Reading the interface of a nanobody designed against an RNA polymerase alpha domain

The target, an RNA polymerase alpha subunit C-terminal domain-containing protein from Eubacteriales: MNIDILLKKLAKPAQRAIENEGITTMEQLSRYSEKEFSELHGIGKNAMNIIKEIMSENDVAFSDKK

The starting binder, a 122-residue nanobody: QVQLQESGGGLVQAGGSLRLSCAAAGRTDSLRVTGWFRQAPGKEREFVGTMELDNGRTYYADSVKGRFIISRDNAKNTVYLQMNSLKPEDTAVYYCAATSRPLLTEKTADYWGQGTQVTVSS

Numbering runs sequentially along each chain, with no antibody scheme, and residues belong to the binder unless labelled as the target's. The site spans target helix residues E19, N20, E21, E27, Q28, R31 and E36, and target loop residues G22, I23, Y32 and L40. The nanobody meets it mainly through its CDR3 loop, with R32 contributing from CDR1 and Y59 from CDR2.

All the structures and binding outcomes here come from computation, and none has been measured. Each variant is built on and compared with the baseline, the best design up to that point.

The first variant is D29S/R101K. D29 in CDR1 has no stable target contact, while R101 in CDR3 forms a salt bridge with target E21. The pair is expected to help and becomes the baseline. K101 keeps the bridge, S29 stays free, and T105 gains a hydrogen bond to the backbone of target E21. The smaller cation may let the loop settle differently, though neither substitution is tested alone.

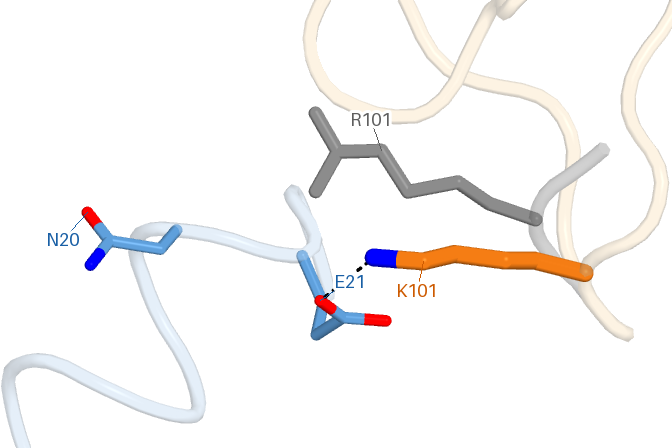
R101K beside target N20 and E21, with the old side chain gray, the new one orange and target residues blue. These views use one predicted model apiece and draw its polar contacts as dashes; the text follows the consensus of the predictions, so the two can differ.

T105Y/K107R alters two CDR3 residues. T105 makes that new hydrogen bond and rests on target G22, while K107 bonds to the backbone of target E19 and touches target N20. This is expected to hurt badly, and no reliable complex emerges. Glycine lets a partner approach the backbone closely, so a tyrosine ring may not fit here.

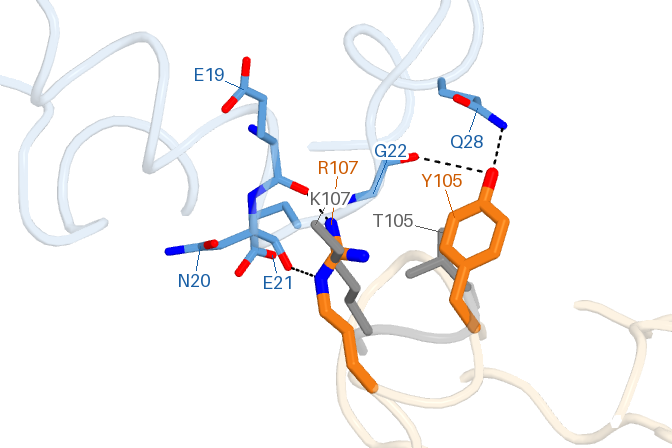
T105Y/K107R with target E19, N20, E21 and G22.

K101L/K107P/T108P replaces both lysines just described, along with T108, which lies against target E21. The predicted loss is large, leaving the binding position uncertain. Leucine cannot form a salt bridge, and two prolines could distort CDR3.

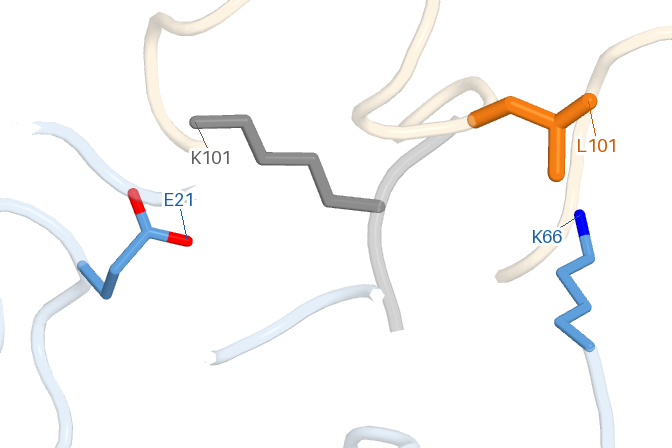
K101L near target E21 and K66, overlaid on the baseline pose.

In P102V/L103Y/T108L, T108 changes with the middle of the interface: P102 touches target R31 and Y32, and L103 nestles among target I23, Q28, R31 and Y32. The combination is expected to hurt greatly and gives no dependable structure. Tyrosine may overfill the space leucine occupies, while losing proline may loosen the loop.

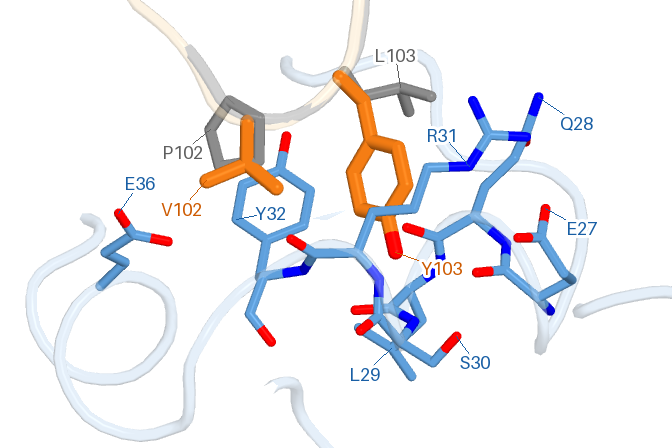
P102V/L103Y near target Q28, R31 and Y32, overlaid on the baseline pose.

D54H/P102R/T105Y combines D54, a CDR2 residue without lasting contacts, with P102 beside target R31 and T105 beside target G22. Predicted binding falls sharply, and the nanobody cannot be placed with confidence. Arginine at 102 might repel target R31, adding to any crowding from Y105.

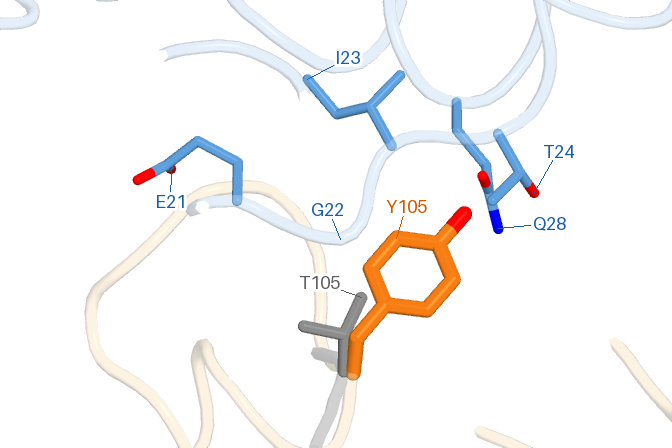
T105Y near target E21 and G22, overlaid on the baseline pose.

R32K/Y59M/T108Y involves all three loops. R32 bridges to target E36 but sits near the like-charged target K66, Y59 leans on target R31, and T108 meets target E21. Together the substitutions are expected to hurt severely, with no trustworthy binding geometry. Losing a flat ring at 59 or adding one at 108 could be responsible.

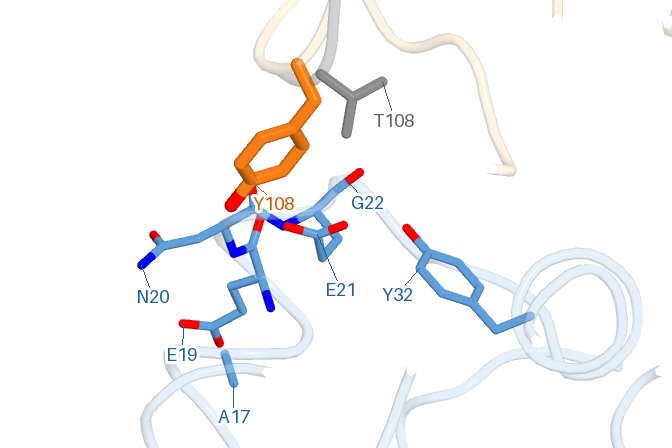
T108Y near target N20, E21 and G22, overlaid on the baseline pose.

R32K/L53W/K101R swaps the cations that pair with target E36 and E21, and enlarges L53, which has no steady contact from CDR2. It is expected to hurt. Both salt bridges survive, W53 finds no partner, and R101 adds a hydrogen bond to the backbone of target N20, but T105 loses its bond to target E21. That bond appeared with K101 and vanishes with R101, suggesting that lysine better accommodates T105.

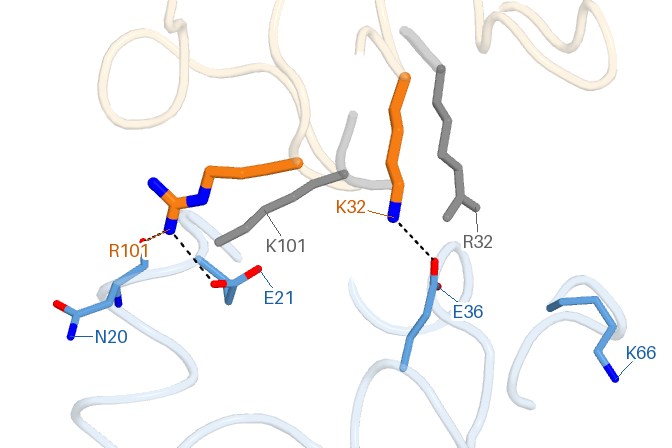
R32K/K101R with target N20, E21, E36 and K66.

P102T/L103V/T105N changes the two residues against target R31 and Y32, plus the threonine against target E21 and G22. These modest substitutions are expected to hurt a great deal, and the complex is poorly defined. Valine may reach too little of the patch, or the loop may need proline's rigidity.

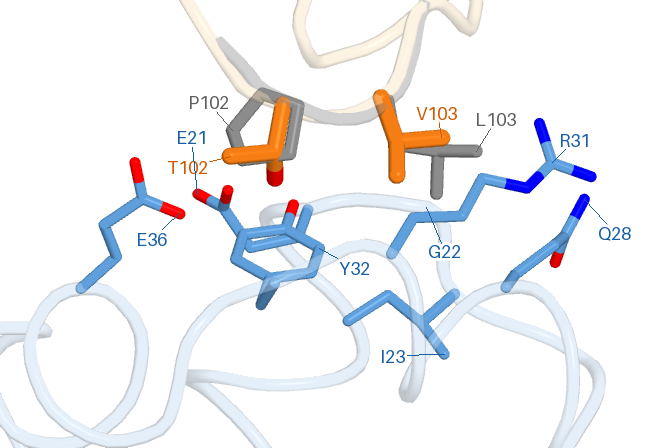
P102T/L103V near target I23, Q28, R31 and Y32, overlaid on the baseline pose.

T50E/D54S/D110A changes two CDR2 residues and one in CDR3, none in regular contact with the target. It is expected to help and is carried forward. E50 forms a salt bridge with target R31, S54 hydrogen-bonds to target K65, and K101 lies closer against target E21, although K107 loses its bond to target E19. The new contacts may contribute, as may shedding one net negative charge near an acidic site.

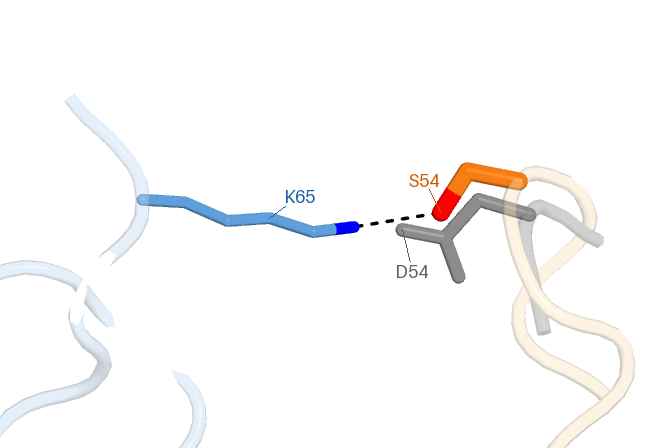
D54S with target K65.

Y59L/P102Y replaces both residues flanking target R31 with their rings: Y59 also touches target E27, and P102 also touches target Y32. A large drop in binding is predicted, with no settled orientation. Moving aromatic bulk from 59 to 102 probably spoils the fit around that arginine.

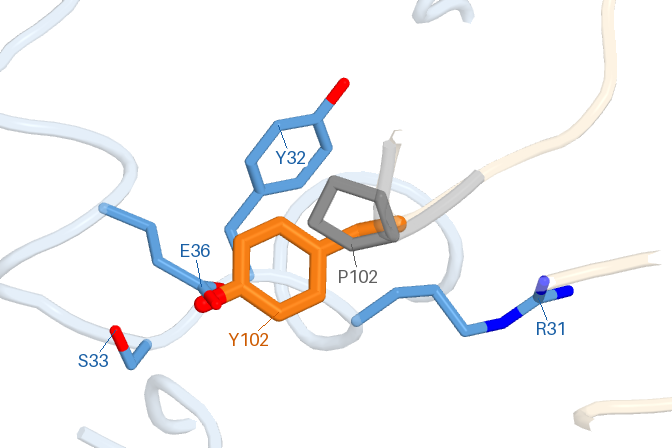
P102Y near target R31, Y32 and E36, overlaid on the baseline pose.

K101N/T105Y/K107T changes the salt bridge to target E21, the threonine bonded to its backbone, and K107, now lying along target N20, E21 and G22. It is expected to hurt heavily and yields no credible complex. Removing two positive charges near target glutamates is a plausible cause, and Y105 may again be too large.

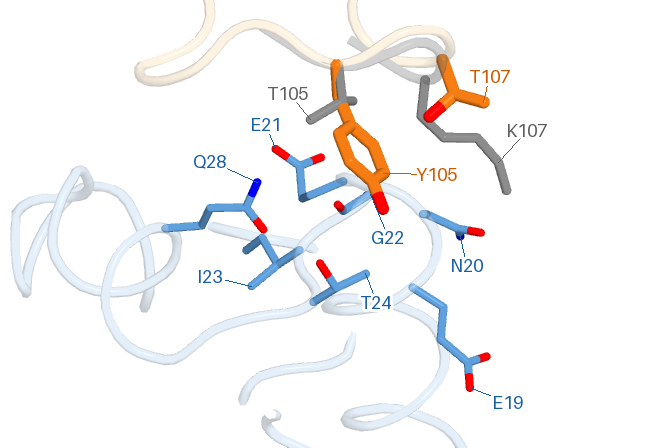
T105Y/K107T near target N20, E21 and G22, overlaid on the baseline pose.

R32K/E50T alters the salt bridges to target E36 and R31. It is expected to make little difference, so the baseline stays. K32 keeps its bridge, T50 makes no contact, S54 loses target K65, and K107 regains the backbone of target E19. Lysine thus seems tolerable at 32, and the E50 bridge is either dispensable or compensated for.

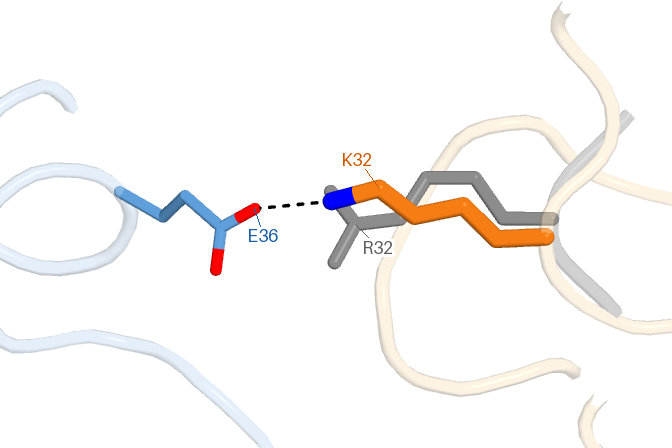
R32K with target E36.

R32H/E50Q/L103Q changes those same two bridging residues and the leucine among target I23, Q28, R31 and Y32. The set is expected to hurt markedly, and its placement is unreliable. Histidine is mostly neutral, so probably pairs poorly with target E36, while glutamine at 103 puts a polar amide on a partly hydrophobic patch.

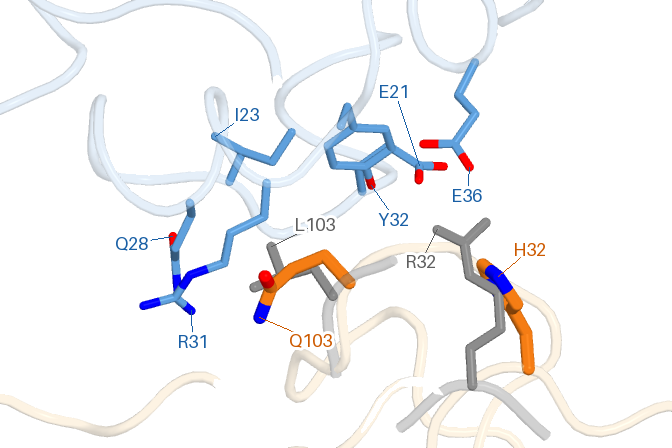
R32H/L103Q with target I23, Y32 and E36.

N55S/S100R/L103I takes in N55, which grazes target K65 from CDR2, S100, a CDR3 residue with no stable contact, and that central leucine. This is expected to help, giving a new baseline. I103 touches the same four target residues, while S55 and R100 hold no steady contacts. The contacts do not explain the gain, though a better isoleucine fit or longer-range attraction from R100 is possible.

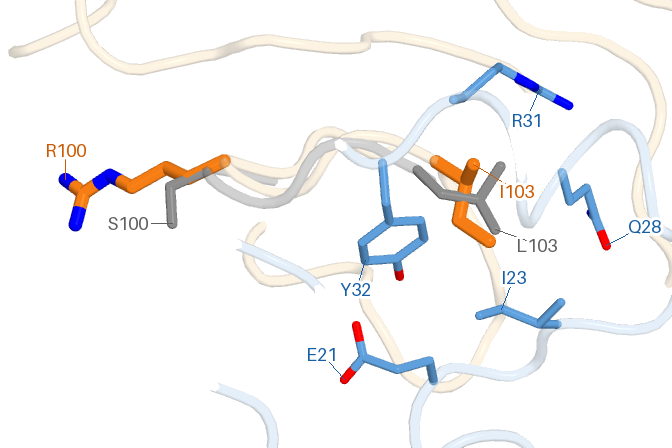
S100R/L103I with target E21, I23, Q28, R31 and Y32.

E50L/T105L/T108E replaces the partner of target R31 and both threonines against target E21. Predicted binding suffers greatly, and no convincing arrangement is found. E108 would bring a negative charge up to target E21, and L105 has no hydroxyl for hydrogen bonding.

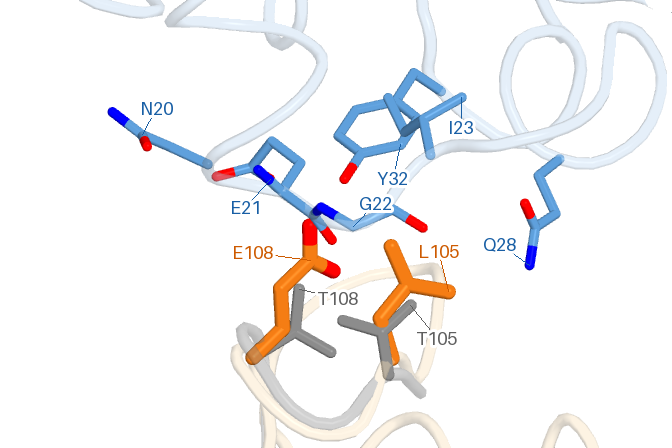
T105L/T108E near target N20, E21 and G22, overlaid on the baseline pose.

R32K/T105A shortens the arginine paired with target E36 and the threonine against target E21 and G22. The pair is expected to hurt. K32 keeps its bridge, but A105 lacks the hydrogen bond and only brushes the target, and K107 loses contact with target E21 and G22. Since R32K was tolerated alongside E50T, T105A is the likelier cause.

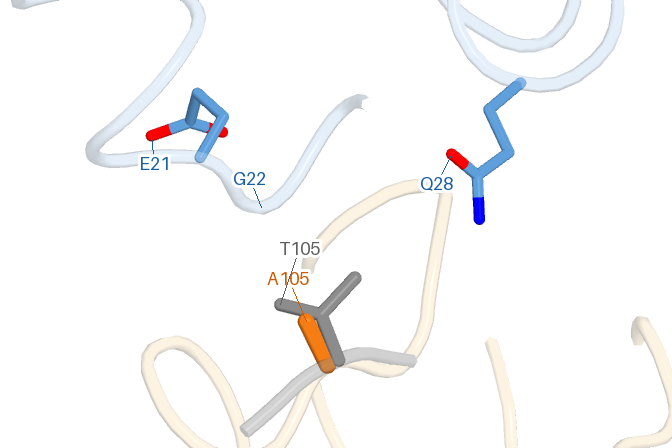
T105A with target E21, G22 and Q28.

The best design overall carries D29S/T50E/D54S/N55S/S100R/R101K/L103I/D110A. It is predicted to bind far better than the start, with a confidently modelled interface in which Y59 also hydrogen-bonds to target E27.

Its sequence is: QVQLQESGGGLVQAGGSLRLSCAAAGRTSSLRVTGWFRQAPGKEREFVGEMELSSGRTYYADSVKGRFIISRDNAKNTVYLQMNSLKPEDTAVYYCAATRKPILTEKTAAYWGQGTQVTVSS

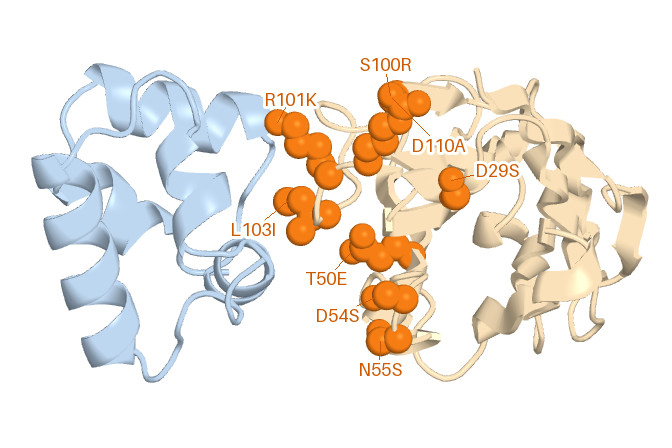
The whole final complex, with the target pale blue, the binder pale orange and side chains that differ from the start as orange spheres.

For this target, the predictions favor an interface carried by CDR3. They favor proline at 102 and a medium-sized hydrophobic residue, isoleucine or leucine, at 103, together covering the patch around target R31 and Y32. Along target N20 to G22, they favor lysines at 101 and 107 and compact threonines at 105 and 108, with 101 forming a salt bridge and 105 a backbone hydrogen bond to target E21. Outside CDR3, they favor arginine or lysine at 32 for target E36 and tyrosine at 59 against target E27 and R31, while glutamate at 50 appears optional.

The changes to avoid are aromatic bulk at 102, 103, 105 or 108, a polar residue at 103, an acid facing target E21, and loss of the positive charges at 32, 101 or 107. Because every variant combines substitutions, these preferences remain inferences. The predicted gains all pair conservative changes at existing contacts, or none, with changes at positions that had little or no contact.